# Fitting a helical minibinder to a methyltransferase

A binder for this site had to cover aromatic and aliphatic side chains, accommodate the charged residues around them, and meet the polar backbone of a glycine-rich loop. The target was a class I SAM-dependent methyltransferase from Lachnospiraceae, and the design was a 92-residue minibinder.

Target sequence: MGELHHIAFEEEAGDIKDKVESYWTKRADSFFELRHDEIESEKSAKWLAEIKELLPKKEKLNILDLGCGTGYFEVLLGREGHTVTGIDLTEEMITKANEMIRIYGLDEGLVKAVVGDAENTALADESFDVVITRNLTWTLPHPIDAYKDWFRVLKCGGVLINFDAEYAKGAHNLTSPENIAHKNVSKELADECHDIYHMLTISTLDRPEWDVHVLEEIGYKDILIDKTFGERIFVEKDEFYIPDKMFSIRAVK

Starting binder sequence: MEEIREKLEEYLKDEENHGEALEYALEQLLEYSNDLKKLEEVFDVILEVLEQFEEENPQYREWAMFQEGIVIAFVMALLGGGSFSPLSAFYQ

The two are predicted to dock like this:
Amino acid sequence: MGELHHIAFEEEAGDIKDKVESYWTKRADSFFELRHDEIESEKSAKWLAEIKELLPKKEKLNILDLGCGTGYFEVLLGREGHTVTGIDLTEEMITKANEMIRIYGLDEGLVKAVVGDAENTALADESFDVVITRNLTWTLPHPIDAYKDWFRVLKCGGVLINFDAEYAKGAHNLTSPENIAHKNVSKELADECHDIYHMLTISTLDRPEWDVHVLEEIGYKDILIDKTFGERIFVEKDEFYIPDKMFSIRAVK
Amino acid sequence: MEEIREKLEEYLKDEENHGEALEYALEQLLEYSNDLKKLEEVFDVILEVLEQFEEENPQYREWAMFQEGIVIAFVMALLGGGSFSPLSAFYQ
């Protein structure tokens, strides 16, 4: 693969990289506040109702939340009496997730967040009843490896629940050779766009149909797709509204 | 830069054009990707417009934050920064 950077970028890009880091820090605080507001809203009851339709019929589940962010599912599912372990890549998010858990008075021995890699959790085989994730897989560079690791950590009969959308669909359109040619870009820039597109691994794929094929090949069974999930949960144009057509996937080990 | 700001603001006026706003933003970042100073200027303008839109339109807050995140991740990719994985940390 070609590299996506210029030598000059490395030396001069320091100011942009500093801006990006500052922005991430600012948005982490804002996102914590948004998720806290959402937990207090009627939207969280709608989320919980939808999730409960997908959960196994067991009163106390051991749940792994991948890409847990600031702890939304930890609170929703922890308050239902489940054991919940959240995983996120960054210490900043894990600190905020555990703060959220503490705010809602949940037992930190049963509901917790830890730093980890969703593509290789290093968690024990067959230790979870449920693996749940939201808005994660579209970002993963190795989504097949992720799905294999999640299969490994699930108990036999355990369930994967994945909520996602094609959030990078616009970037896919930009990097297609036909669209780049129409946008008056050079061949070299079109090749760079292709390389950026390749780094958005999953964005080239027809989802969730691609996911189903991968999940079947890994060994998941009883795979259910709901392409209308987003239309049910994102009805009101409130502050939590996402217009993208979110789907859910439920798959059994 | 003023042309980019005006066009982006125009797209944001009508909800039906919000999808095109992201495409336009990414197109502008791509257009100027071989000139770091201009790339930074385009980046600043896009985020300023999106942040102002977010502040003025609470009913689109999460959507705007998603777009800002995608814009940032796209710039990181242009600079050789890797993947979109950091985005997941903000949007759970």
């Amino acid at each position: 693969m070609g590299e996506l950077h210029h030598i000059a970028f490395e030396e001069e890009a320091g100011d942009i990289k500093d801006k990006v880091e500052s922005y991430w820090t600012k948005r982490a605080d804002s996102f914590f506040e948004l998720r806290h507001d959402e937990i207090e809203s009627e939207k969280s009851a709608k989320w919980l109702a939808e999730i409960k339709e997908l959960l196994p019929k067991k009163e106390k589940l051991n749940i792994l939340d991948l890409g847990c962010g600031t702890g939304y599912f930890e609170v929703l599912l922890g308050r239902e009496g489940h054991t919940v372990t959240g995983i996120d890549l960054t210490e900043e998010m894990i600190t905020k997730a555990n703060e959220m858990i503490r705010i809602y008075g949940l037992d930190e021995g049963l509901v917790k967040a830890v730093v980890g890699d969703a593509e290789n959790t290093a968690l024990a085989d067959e230790s979870f009843d449920v693996v749940i994730t939201r808005n994660l897989t579209w970002t993963l560079p190795h989504p097949i490896d992720a799905y294999k690791d999640w299969f490994r950590v699930l108990k036999c009969g355990g369930v994967l629940i994945n909520f996602d959308a094609e959030y990078a669909k616009g970037a896919h359109n930009l990097t297609s050779p036909e669209n780049i040619a129409h946008k008056n870009v050079s061949k070299e820039l079109a090749d760079e766009c292709h390389d950026i597109y390749h780094m958005l691994t999953i964005s080239t794929l027809d989802r969730p149909e691609w996911d189903v094929h991968v999940l079947e090949e890994i060994g998941y069974k009883d795979i259910l797709i709901d392409k209308t999930f987003g239309e049910r949960i994102f009805v009101e144009k409130d502050e939590f509204y996402i217009p993208d057509k979110m789907f859910s996937i439920r798959a059994v080990k | 830069m003023e042309e980019i700001r005006e066009k982006l603001e125009e797209y944001l006026k009508d909800e039906e054009n919000h999808g095109e706003a992201l495409e336009y933003a990414l197109e502008q970042l791509l257009e100027y990707s071989n000139d770091l100073k201009k790339l930074e200027e385009v980046f600043d303008v896009i985020l300023e417009v999106l942040e102002q839109f977010e502040e003025e339109n609470p009913q689109y807050r999460e959507w705007a934050m998603f777009q800002e995140g995608i814009v940032i991740a796209f710039v990181m990719a242009l600079l050789g920064g890797g993947s979109f994985s950091p985005l997941s940390a903000f949007y759970q």

All structures and changes in binding came from computation, not experiment. Each variant was compared with its parent sequence, the best design up to that point.

## F74D

Binder Phe74, in helix 4, rested against target Ile196. Replacing it with aspartate left the modelled interaction about as strong, and the parent sequence stayed. Asp74 found no lasting partner, suggesting that the ring's contact had contributed little.

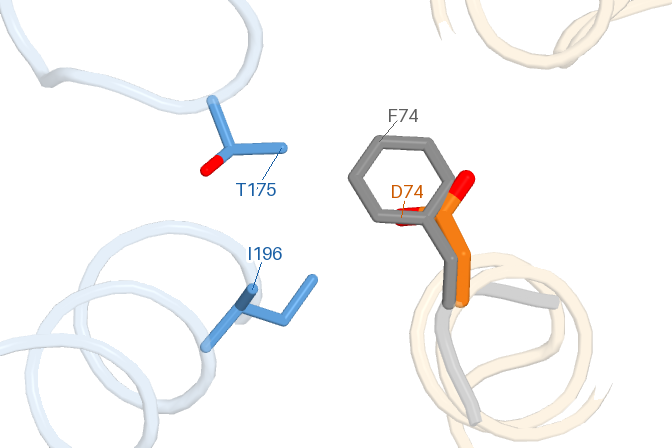
F74D near target Thr175 and Ile196, with the old side chain gray, the new one orange and target residues blue. Each close-up shows one of several predicted models, with close polar atoms joined by dashes; the description keeps to bonds found in a majority of the models.

## L30Q

In helix 2, binder Leu30 grazed target Cys193. The predicted effect of glutamine was neutral, and the mutation was dropped. Gln30 lay against target Lys183, perhaps trading one modest contact for another.

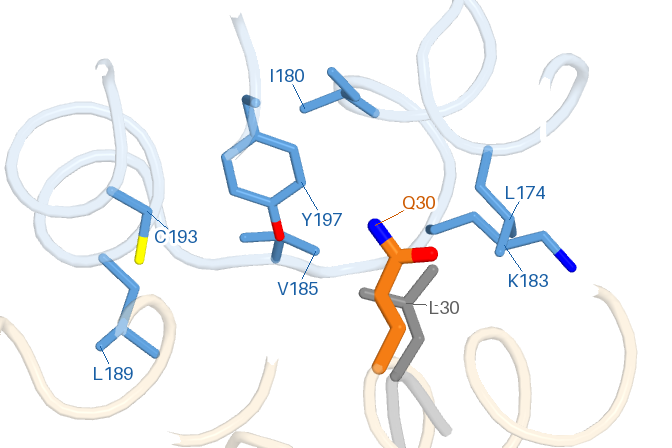
L30Q among target Leu174, Lys183, Leu189 and Cys193.

## Y91F

Binder Tyr91, in helix 5, touched target Phe31 and hydrogen-bonded through its backbone to target Asn135. Removing its hydroxyl was predicted to stabilize the complex, and this variant became the parent sequence. Phe91 kept the backbone bond and settled against target Trp138 and Thr139. The less polar ring may have suited these neighbors, although contacts elsewhere also shifted.

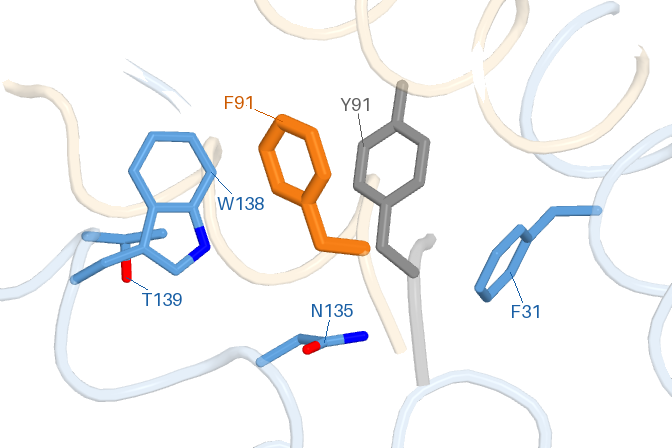
Y91F with target Phe31, Asn135, Trp138 and Thr139.

## L79V/F91I

Binder Leu79, in helix 4, contacted target Phe9, Ile16 and Lys17, while binder Phe91 met target Asn135, Trp138 and Thr139. Making both smaller and beta-branched hardly altered predicted binding, and neither mutation was kept. Val79 reached target Ala13, and Ile91 retained target Trp138 but lost the backbone bond. New contacts, including a hydrogen bond from binder Glu68 to target Tyr23, may have compensated.

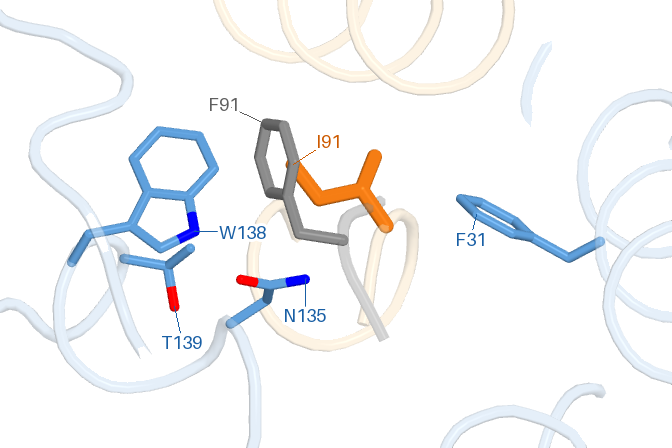
F91I with target Phe31, Asn135, Trp138 and Thr139.

## F74E

In the parent sequence, binder Phe74 now lay against target Leu174 and Ile196. Glutamate was expected neither to help nor to hurt, and was not adopted. Glu74 only brushed target Thr175. With both acids tolerated, the ring appeared dispensable.

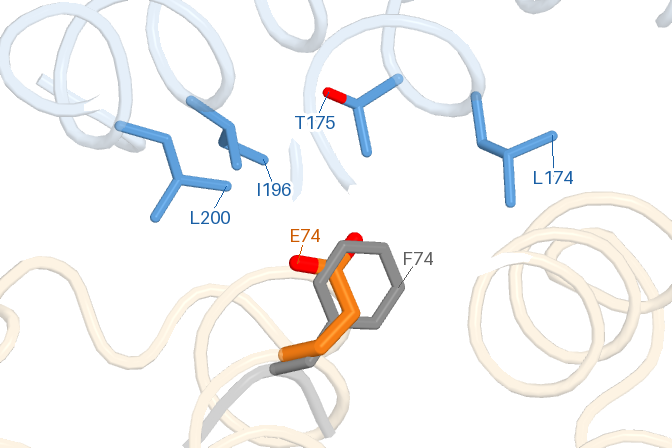
F74E near target Leu174, Thr175 and Ile196.

## A77Y

Binder Ala77, in helix 4, placed its methyl group against target Ile196. With tyrosine there, the modelled interaction got weaker, so alanine stayed. Tyr77 touched target Ile196 and Met199, but binder Phe74 lost contact with target Leu174. The bulky ring may have disturbed the packing around it.

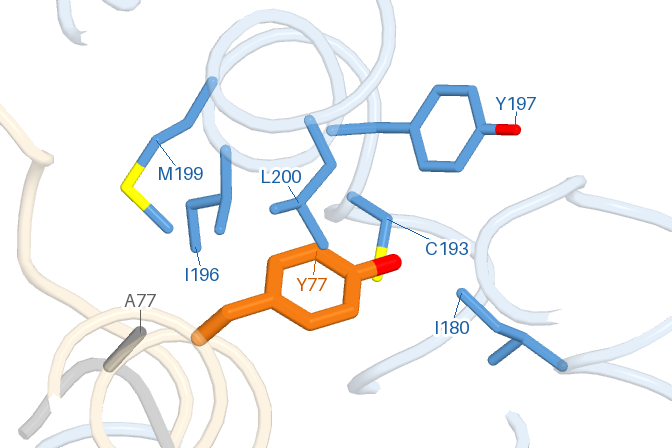
A77Y beside target Cys193, Ile196 and Met199.

## E31K

Binder Glu31, in helix 2, had no persistent partner on the target. Reversing its charge with lysine made no appreciable predicted difference, and the parent sequence stood. Lys31 was likewise unengaged, which probably explained the indifference.

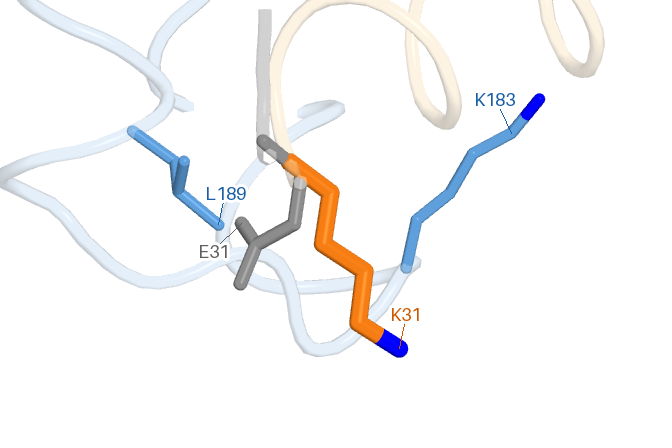
E31K with target Lys183 and Leu189.

## E68W

From helix 4, binder Glu68 made only glancing contact with target Arg27. Tryptophan was predicted to destabilize the complex and was rejected. Trp68 lay against target Tyr23 and Arg27, but binder Arg61 lost its salt bridge to target Asp37, and binder Asp44 lost packing with target Lys19. Accommodating the indole may have cost more elsewhere than it gained locally.

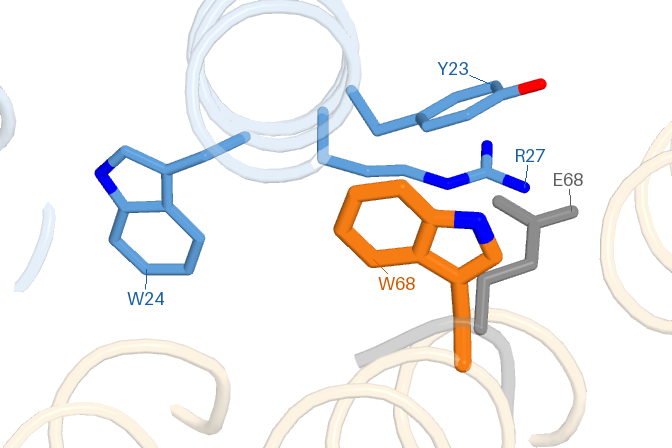
E68W beside target Tyr23, Trp24 and Arg27.

## E31R

Binder Glu31, still without a steady contact, was changed to arginine. The predicted effect was negligible, and glutamate remained. Arg31 found no partner either, suggesting that this position lay outside the working interface.

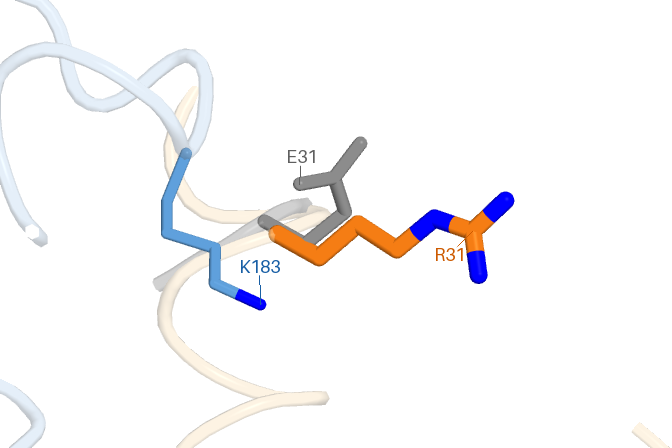
E31R with target Lys183.

## L78M

Binder Leu78, in helix 4, leaned on target Leu189. Methionine left the modelled interaction essentially unchanged and was not retained. Met78 skimmed target Glu192 and Ile196, so a close fit here seemed unnecessary.

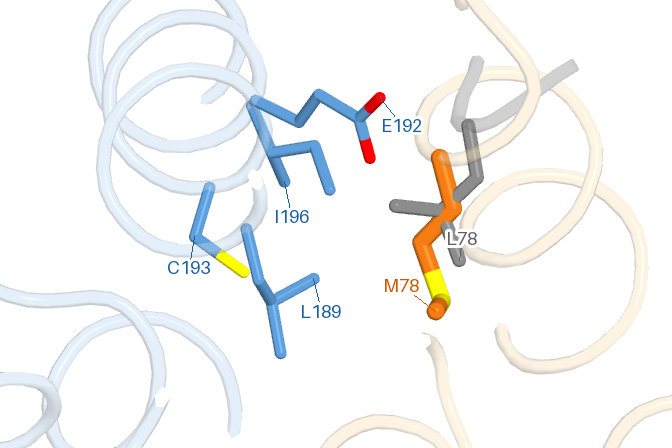
L78M among target Leu189, Glu192 and Ile196.

## F43Y/I70T

Binder Phe43, in helix 3, covered target Lys19, Val20 and Tyr23, and binder Ile70, in helix 4, touched target Trp138. Introducing a hydroxyl-bearing residue at both positions was expected to hurt, and the pair was discarded. Tyr43 lost target Tyr23, while Thr70 scarcely reached target Trp138. Poorer nonpolar packing was a plausible cause, though neither mutation was tested alone.

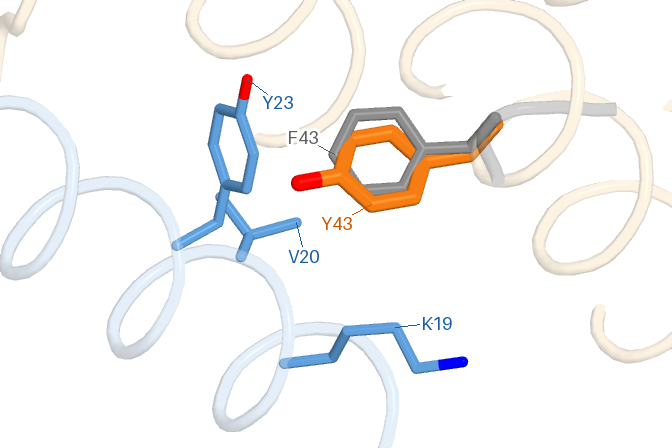
F43Y with target Lys19, Val20 and Tyr23.

## Q92F

The binder's terminal Gln92 lay along target Gly67, Cys68 and Gly69 and hydrogen-bonded to target Arg35, Arg134 and Asn135. With phenylalanine, predicted stability stayed level, so the parent sequence was unchanged. Phe92 touched target Gly67 and Cys68 without those hydrogen bonds, whose net contribution may therefore have been small.

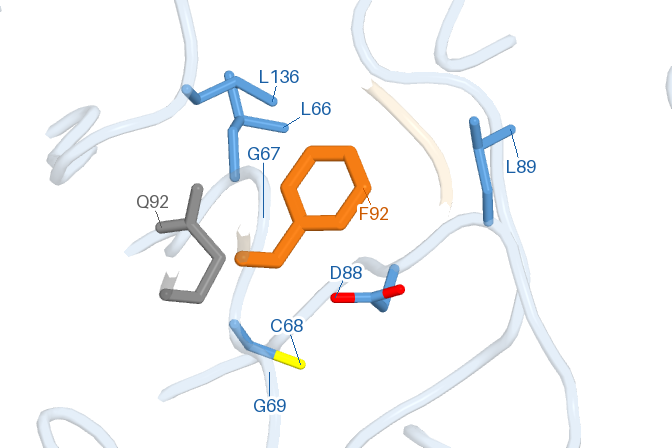
Q92F beside target Gly67, Cys68 and Gly69.

## L22Q

Binder Leu22, in helix 2, made no sustained contact with the target. On mutation to glutamine, the modelled interaction got stronger, giving a new parent sequence. Gln22 hydrogen-bonded to the backbone of target Tyr167 and Gly170 and touched target Ala168. Its amide probably helped by engaging polar groups that leucine could not.

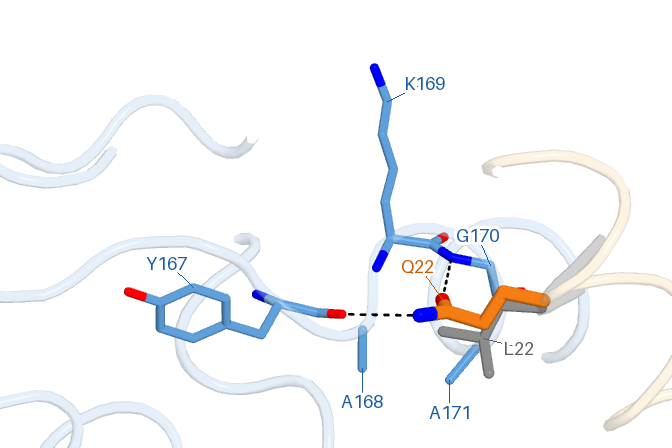
L22Q with target Tyr167, Ala168 and Gly170.

## F90S

Binder Phe90, in helix 5, nestled against target Trp24, Arg27 and Phe31. Serine had a neutral predicted effect and was not carried forward. Ser90 hydrogen-bonded to the backbone of target Gly67, which, with rearrangements elsewhere, may have offset the lost aromatic packing.

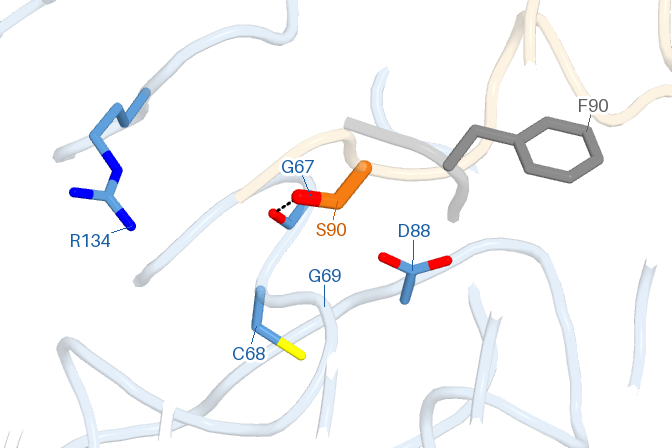
F90S near target Gly67, Asp88 and Arg134, with the old binder superimposed on the new pose.

## N34D/Q92S

Binder Asn34, in a loop, lightly touched target Ile7 and Leu189. Binder Gln92 contacted target Cys68 and Gly69, and its backbone bonded to target Arg35 and Arg134. The predicted effect of aspartate and serine together was positive, and both entered the parent sequence.

Asp34 hydrogen-bonded to the side chain and backbone of target Ser186 and rested on target Leu189. Ser92 kept the backbone bonds and added bonds to the main chain of target Gly67 and Arg134. Either short polar residue, or both, could have supplied the gain.

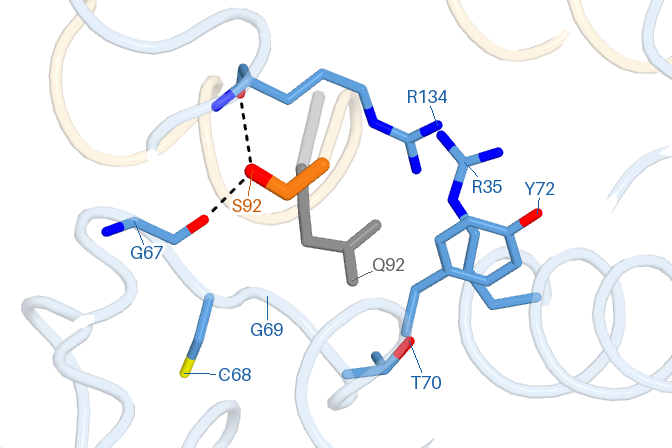
Q92S among target Arg35, Gly67, Cys68 and Arg134.

## E51M

Binder Glu51, in helix 3, formed a salt bridge with target Lys26. Methionine was predicted to destabilize the complex greatly, so glutamate stayed. Met51 lay against target Tyr23 instead, and the distant binder Asp34 lost its hydrogen bonds to target Ser186. Losing the charge pair may have shifted the binder enough to spread the damage.

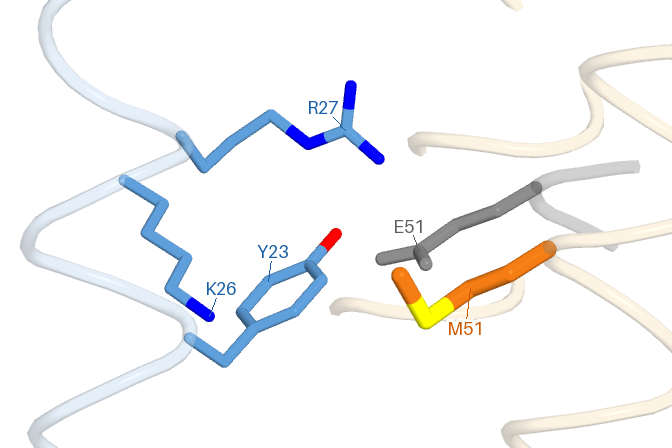
E51M with target Tyr23, Lys26 and Arg27.

## F91Y

Binder Phe91 now contacted target Asn135, Trp138 and Tyr167, with backbone bonds to target Arg35 and Asn135. Restoring tyrosine left predicted binding about the same, and phenylalanine was retained. Tyr91 preserved these contacts and added target Phe31. The earlier advantage of phenylalanine thus seemed to depend on the surrounding sequence.

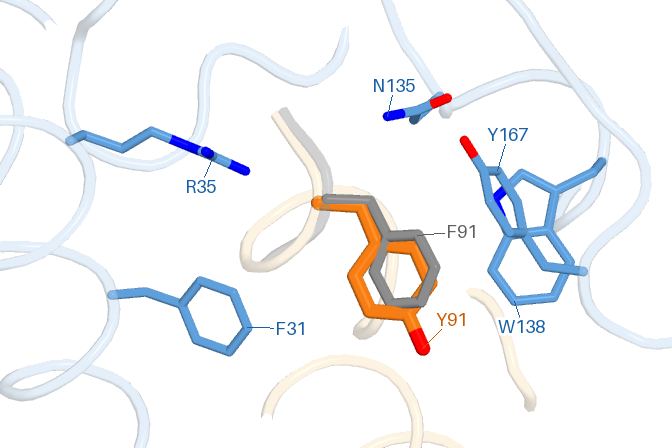
F91Y among target Phe31, Asn135, Trp138 and Tyr167.

## L22Q/N34D/Y91F/Q92S

The best design carried these four mutations. Its interface was modelled with confidence, and its predicted interaction was far stronger than that of the starting binder.

Final binder sequence: MEEIREKLEEYLKDEENHGEAQEYALEQLLEYSDDLKKLEEVFDVILEVLEQFEEENPQYREWAMFQEGIVIAFVMALLGGGSFSPLSAFFS

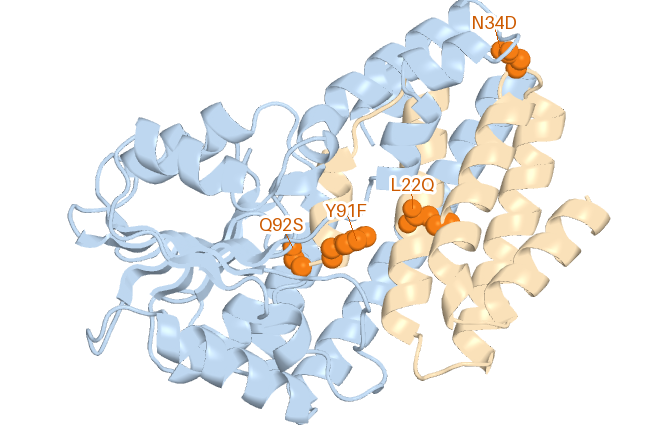
The final complex, with the target pale blue, the binder pale orange and the mutated side chains as orange spheres.

The predictions favored nonpolar packing bordered by complementary charges. On the binder, this meant Phe43 against target Val20 and Tyr23, a small residue at 77 against target Ile196, and a hydrophobic side chain at 91 beside target Trp138. An acid at 51, facing target Lys26, appeared especially important.

They also favored polar groups within reach of the target's backbone: glutamine at binder position 22, although its hydrogen bonds did not persist in the final model, and aspartate at 34 together with serine at 92. Binder positions 30, 31, 74, 78 and 90 tolerated the substitutions tried. The changes to avoid, by these predictions, were bulky aromatics at 68 or 77, added polarity at 43 and 70 together, and above all exchanging the charge at 51 for a nonpolar side chain.